Designing a minibinder against large ribosomal subunit protein uL23

Target sequence: MSSDPRDVLLAPVISEKSYGLLDQNKYTFLVPPESNKTQIKIAVEKVFNVRVLDVNTINRQGKRKRTRRGWGQRKNTKRAIVTVAPGDRIDIFGPPVS

Starting binder: PSYKEMLISYLERFLDLIRRLAREGDRKYIRMMRELTAEFERNIDNPVVAGFLMMMIYLVSGGADEDIAEAEEQTRNLIEFIRRQ

The predicted pose of the binder on its target:
Amino acid sequence: MSSDPRDVLLAPVISEKSYGLLDQNKYTFLVPPESNKTQIKIAVEKVFNVRVLDVNTINRQGKRKRTRRGWGQRKNTKRAIVTVAPGDRIDIFGPPVS
Amino acid sequence: PSYKEMLISYLERFLDLIRRLAREGDRKYIRMMRELTAEFERNIDNPVVAGFLMMMIYLVSGGADEDIAEAEEQTRNLIEFIRRQ
């Protein structure tokens, strides 16, 4: 079974907290709620060509009940804090390889 | 325009759609967000930003005000981060 990194979307999270974690080689991503730590590790390693030492996830459950208006369901979200090996860095904004 | 300016331009257009969605609640803005993302992918090879755009579309797709506000905040923060680079 192959892992396709395009199956795990990695949306960088930019905040004062996540920016402060960069000094510890820790990068924060919003990821699909159905993804697990192993899938996230593989995706980050393949997409960014880095070695991942650790993945911590933080789940936030959405509302399950319908509203009186029929829509407005809050989405489930998951954040991943990914620790990258010393000497490796994730470059979020590098130009494309020609 | 520079590579950085092109990224910011797309993100600002995306942010405007999120703001219109927040004000009007019309699901057409979600379709417009998808169309803008497709345009971005055709013109700029940046899978990180493309993934960000797709995740924001997922987040707003349920129509909850909190999720739309989160998408707006995250998009604004990314624009500011890119500007500082």

All structures and changes in binding described here were computed by a model that evaluates predicted interfaces, and none was measured.

1. Y58D/G63P caused a large decrease in predicted affinity relative to the starting binder, the first reference. No reliable binding pose remained. Binder Y58 had rested against target P33 and K75 and hydrogen-bonded to the N76 backbone, while G63 only grazed the target. Aspartate lacks the ring and reach of tyrosine, and proline restricts a loop, so either could have been responsible.

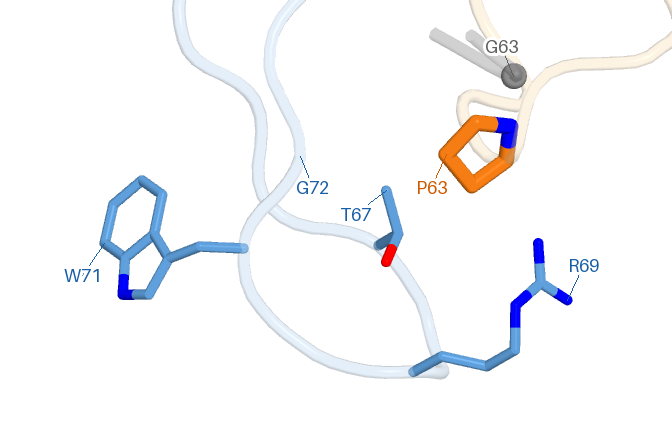
G63P is shown near target T67, R69, W71 and G72, with old side chains gray, new ones orange and target residues blue in the close-ups. In every panel, a dashed line is a polar contact in that particular model; some don't hold up in repeat predictions, and the text doesn't count them.

2. A22D/G63M was predicted to be beneficial and became the reference. In helix 1, binder D22 made a backbone hydrogen bond with target R69, where alanine had no steady contact. Loop residue M63 remained peripheral. Binder R27 left target W71, but D65 gained contact with target T67 and D67 formed a salt bridge with target R60. A better fit to this basic region may explain the gain.

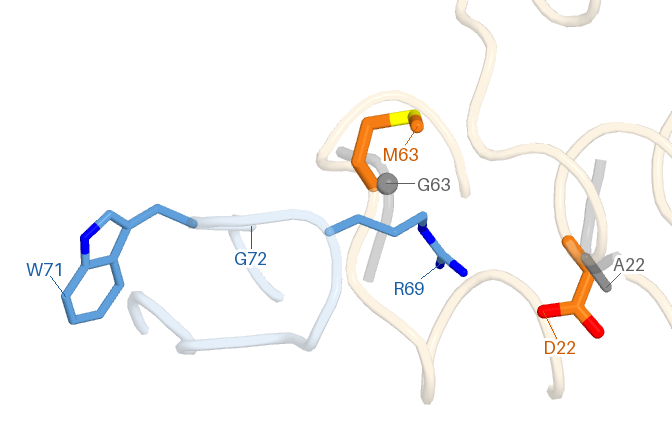
G63M and A22D are shown with target R69, W71 and G72.

3. With L59Y/L78F, predicted affinity fell sharply and the model could not place the binder confidently. Binder L59 in helix 3 had lightly touched target R60, K75 and T77, and L78 in helix 4 had brushed I14 and I92. Aromatic rings may have crowded the interface or the binder's own core.

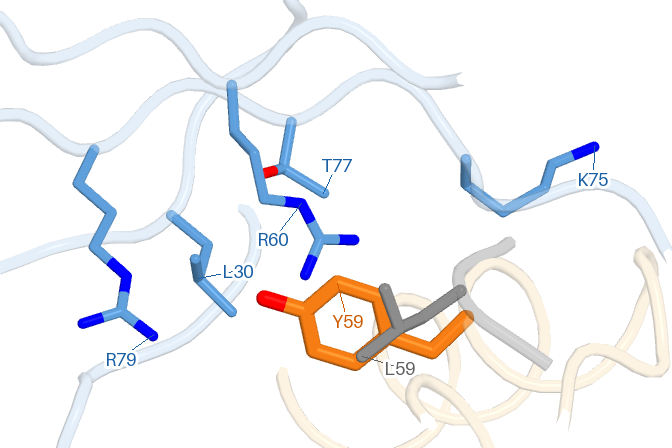
L59Y is shown with target L30, R60, K75, T77 and R79.

4. G25N/Q74N was predicted to be strongly deleterious. Binder Q74 had hydrogen-bonded to the backbone of target I14, and asparagine, one carbon shorter, apparently could not reach it. Loop residue N25 found no steady partner. Binder Y58 also lost target P33 and D67 lost its bridge to R60, although binder S61 gained a hydrogen bond to target K75.

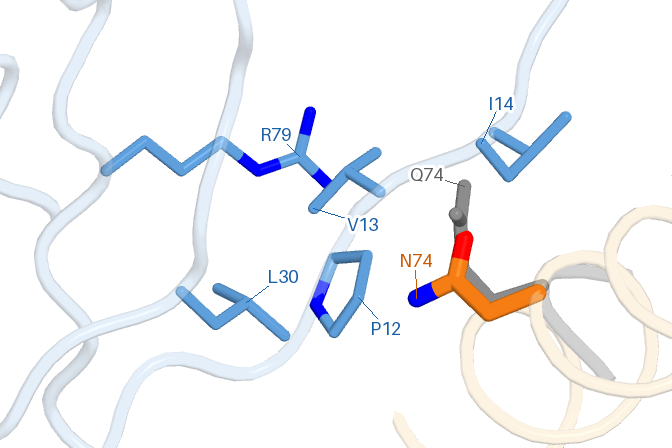
Q74N is shown with target P12, V13, I14, L30 and R79.

5. Predicted affinity decreased with E70A/L78Y. In helix 4, binder A70 gave up the salt bridge that glutamate had made with target R79. Y78 improved on leucine's faint contacts, packing against target I14 and I92 and hydrogen-bonding to the I92 backbone. The lost charge pair may have outweighed these gains, or the ring may have carried its own cost.

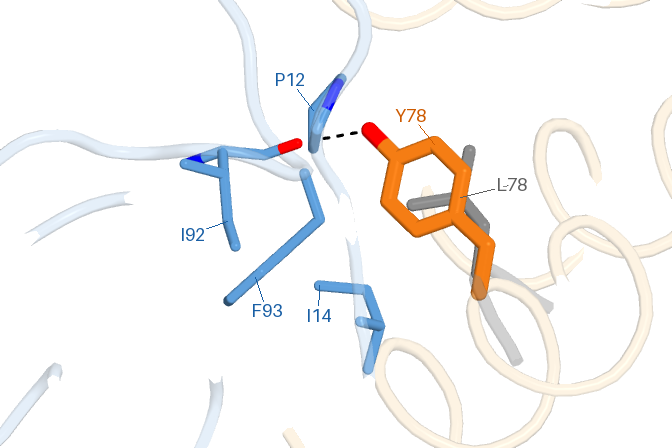
L78Y is shown with target P12, I14, I92 and F93.

6. E66Y/F81W lowered predicted affinity greatly. Binder Y66 lay against target R74 in place of glutamate's salt bridge to K65, and binder D67 lost its bridge to R60. W81 kept phenylalanine's contacts with target I14, Y19 and F93 but lost I92. Both weaker charge pairing and a poorer hydrophobic fit were plausible causes.

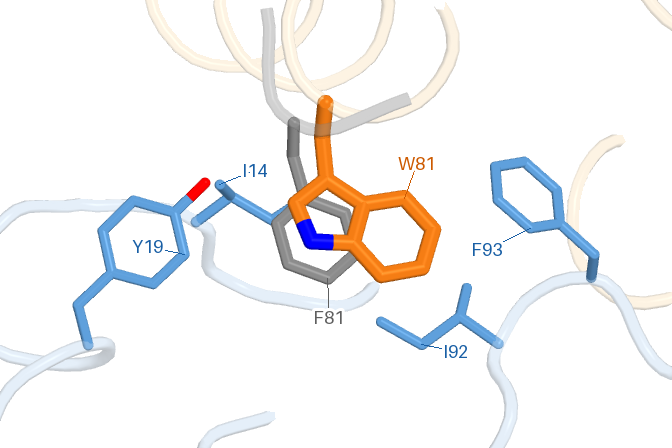
F81W is shown with target I14, Y19, I92 and F93.

7. D67E/I82V, though chemically conservative, was predicted to be highly deleterious. Binder E67 still contacted target R60 and R74 but lost aspartate's hydrogen bond to the K75 backbone, suggesting that length mattered as well as charge. V82, like isoleucine, touched target F93. Elsewhere, binder M55 lost target P32, while D22 gained a salt bridge to target R69.

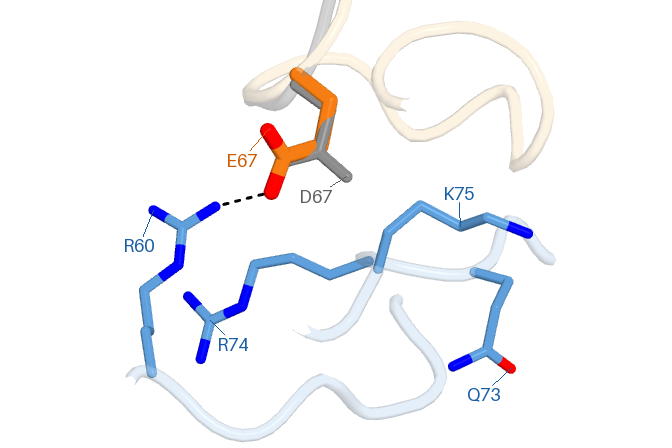
D67E is shown with target R60, Q73, R74 and K75.

8. G51M/M55A produced a steep drop in predicted affinity and left no dependable pose. In helix 3, binder M55 had covered a nonpolar patch of target L9, A11, L30, V31 and P32, which alanine was probably too small to fill. Methionine may also have been too bulky where binder G51 had skimmed target L9 and A11.

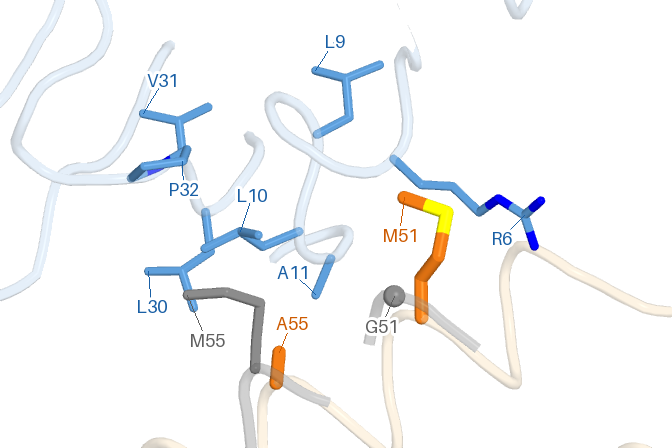
M55A and G51M are shown with target R6, L9, L10, A11, L30, V31 and P32.

9. For D67A/I68S, the predicted decrease in affinity was large, and the pose again became uncertain. Alanine removed the carboxylate with which binder D67 had paired with target R60, next to its contacts with R74 and K75. Binder I68 had no steady target contact, so any effect of serine may have been on helix 4 itself.

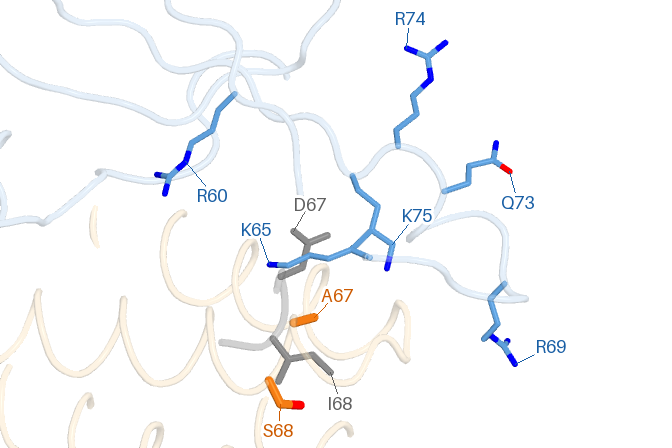
D67A and I68S are shown with target R60, K65, R69, Q73, R74 and K75.

10. G51L/E70Y was predicted to be very deleterious. Binder L51 reached target R6 and L9, but its neighbor F52 lost A11 and P12, and M55 lost P32, as though leucine had propped helix 3 away. Binder Y70 touched target L30 at the expense of the R79 salt bridge.

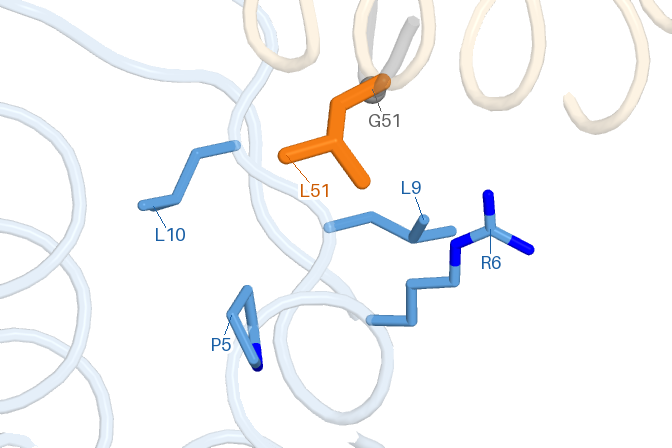
G51L is shown with target P5, R6, L9 and L10.

11. Y3F/L7A was predicted to be neutral, and the reference was kept. In helix 1, binder F3 touched target F93 where tyrosine had touched P95, and A7 lost leucine's marginal contact with F93. This edge of the interface seemed tolerant.

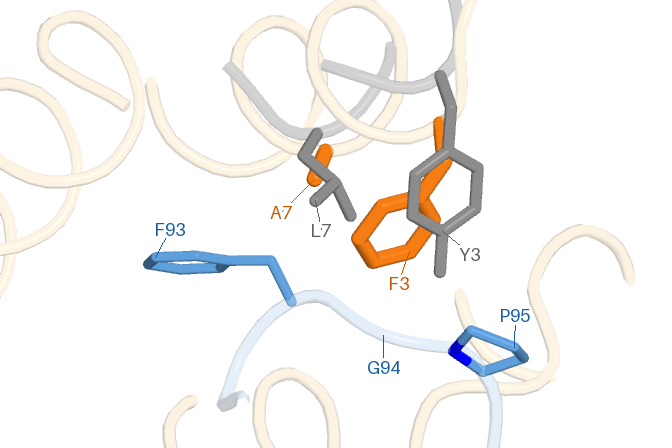
Y3F and L7A are shown with target F93, G94 and P95.

12. Predicted affinity increased with P47I/V49I, which became the reference. Binder P47 had packed against target P96, whereas I47 only brushed target V47, and I49 lost valine's faint contact with target I92. These contacts did not explain the gain, which may have arisen within helix 3.

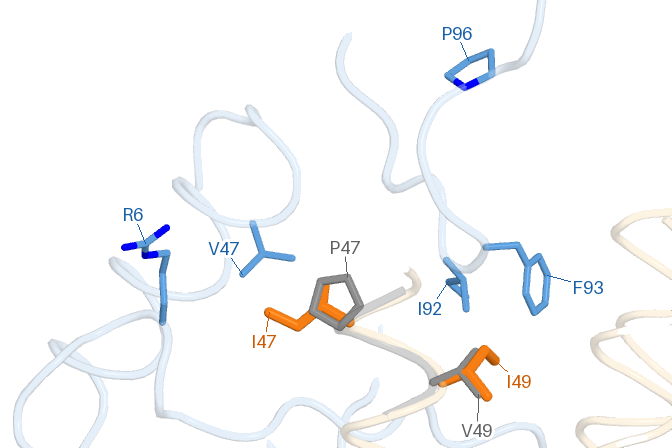
P47I and V49I are shown with target R6, V47, I92, F93 and P96.

13. Y58V/D67W decreased predicted affinity severely, and no trustworthy pose emerged. Valine could not reproduce the hydrogen bond from binder Y58 to target N76, and tryptophan put uncharged bulk where binder D67 had paired with target R60. Their separate costs remained unknown.

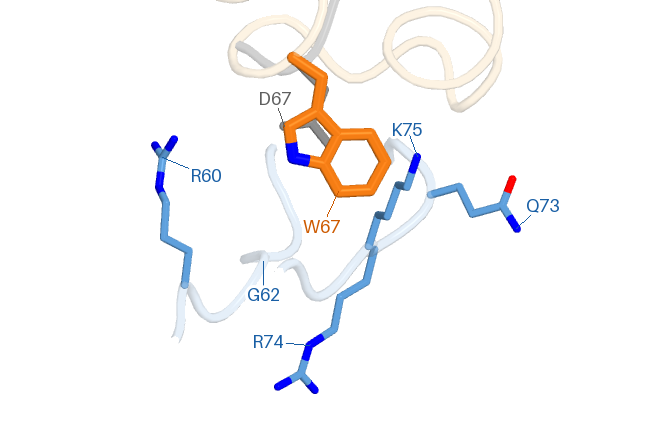
D67W is shown with target R60, G62, Q73, R74 and K75.

14. M63G/F81L was also predicted to be strongly deleterious, with no well-defined pose. Binder M63 had only skirted target T67, R69 and G72, whereas F81 had packed against I14, Y19, I92 and F93. The starting binder had held a pose with glycine at 63, which made the loss of the ring the likelier cause.

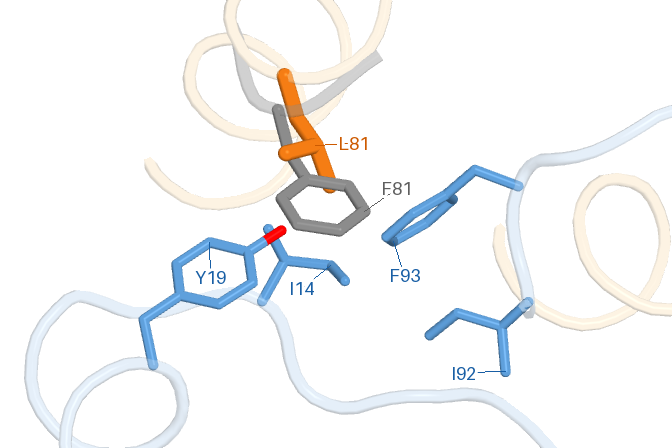
F81L is shown with target I14, Y19, I92 and F93.

15. A large decrease in predicted affinity followed A64L/I68L. Binder L64 extended alanine's contact with target R74 to K65, G72 and Q73, while L68, like isoleucine, grazed R69. However, binder G62 lost its backbone hydrogen bond with target Q73, and D67 no longer packed against R74. The larger side chain at 64 may have displaced the loop.

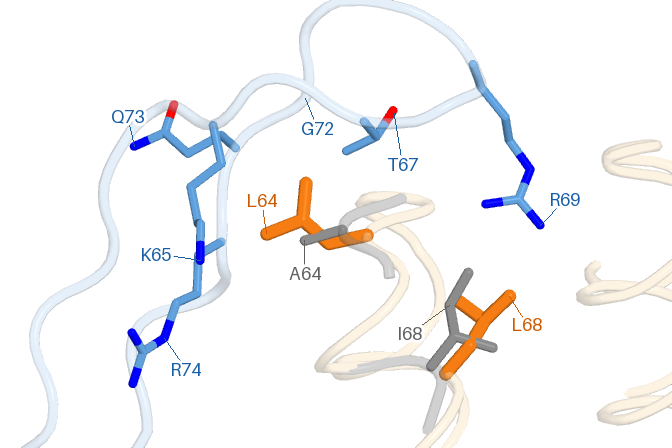
A64L and I68L are shown with target K65, T67, R69, G72, Q73 and R74.

16. D22A/G62S was predicted to be deleterious. Binder A22 lost aspartate's light contact with target R69. S62 touched target R74 and K75 but lacked glycine's backbone hydrogen bond with Q73, perhaps because the loop needed a conformation that favors glycine. Binder M55 and F81 also lost target P32 and F93, respectively, despite new polar contacts from binder S61 and E70.

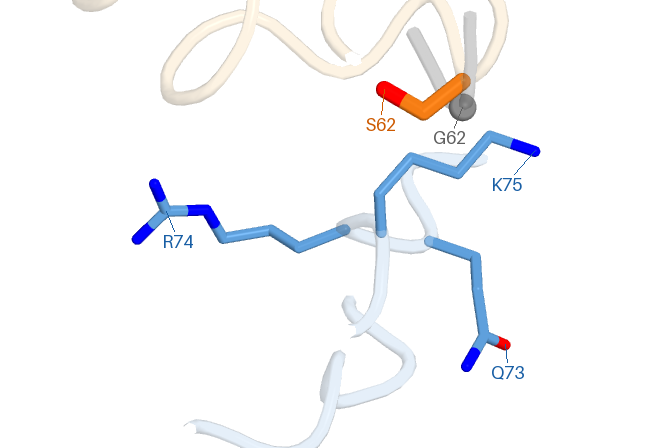
G62S is shown with target Q73, R74 and K75.

17. G51S/A64S increased predicted affinity and became the reference. Binder S51 packed against target L9 and L10, where glycine had made little contact. S64 retained alanine's contact with target R74, and binder E66 gained a salt bridge to R60. Serine apparently fitted spaces too tight for leucine, though neither mutation was tested alone.

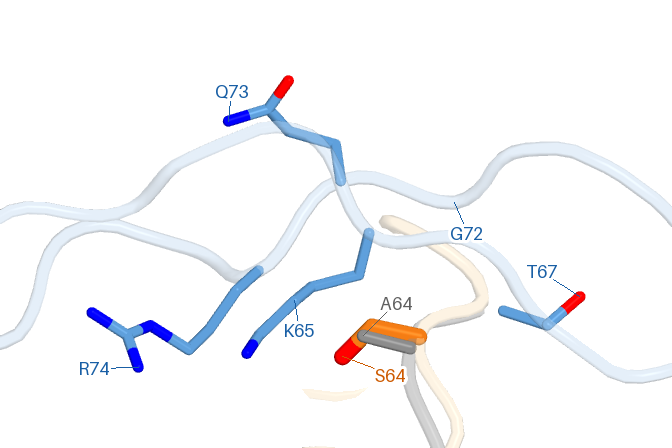
A64S is shown with target K65, T67, G72, Q73 and R74.

Variant 17 was the best design overall. It carried A22D/P47I/V49I/G51S/G63M/A64S and had a confidently modelled interface, with predicted affinity far above that of the starting binder.

Final binder: PSYKEMLISYLERFLDLIRRLDREGDRKYIRMMRELTAEFERNIDNIVIASFLMMMIYLVSGMSDEDIAEAEEQTRNLIEFIRRQ

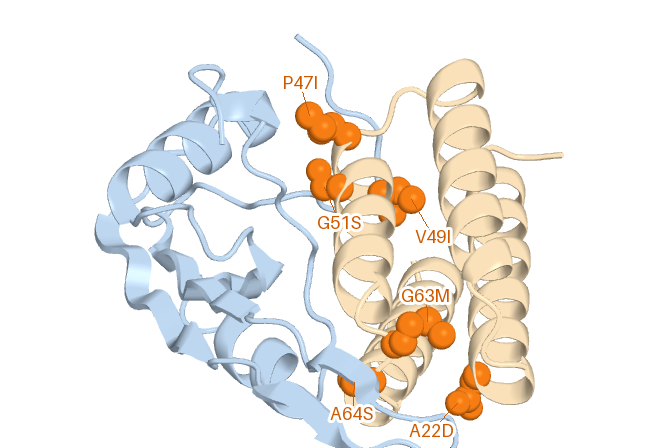
The final complex is shown with the target pale blue, the binder pale orange and the side chains that differ from the start as orange spheres.

Because mutations came in pairs, preferences at single positions are inferences. The predictions favored a nonpolar face on binder helix 3, with V48, F52, M54 and M55 covering the target surface around L9, A11, P12 and L30 to P32, and Y58 reaching P33 and the N76 backbone. In helix 4, they favored phenylalanine at 81 against target I14, Y19 and I92, with the amides of binder Q74 and N77 bonding to the I14 backbone.

The target's basic residues were best met by acids: binder D22 and D65 for R68, E66 for R60 and R74, D67 for R60, and E70 for R79. Aspartate at 67 also reached the target K75 backbone, which glutamate missed. Close approaches suited small binder residues, namely serine at 51 and 64 and glycine at 62 beside target Q73. The predictions argued against bulk at 51 and 64, aromatic rings at 59 and 78, removing the helix 4 acids, and shortening M55, Y58, Q74 or F81.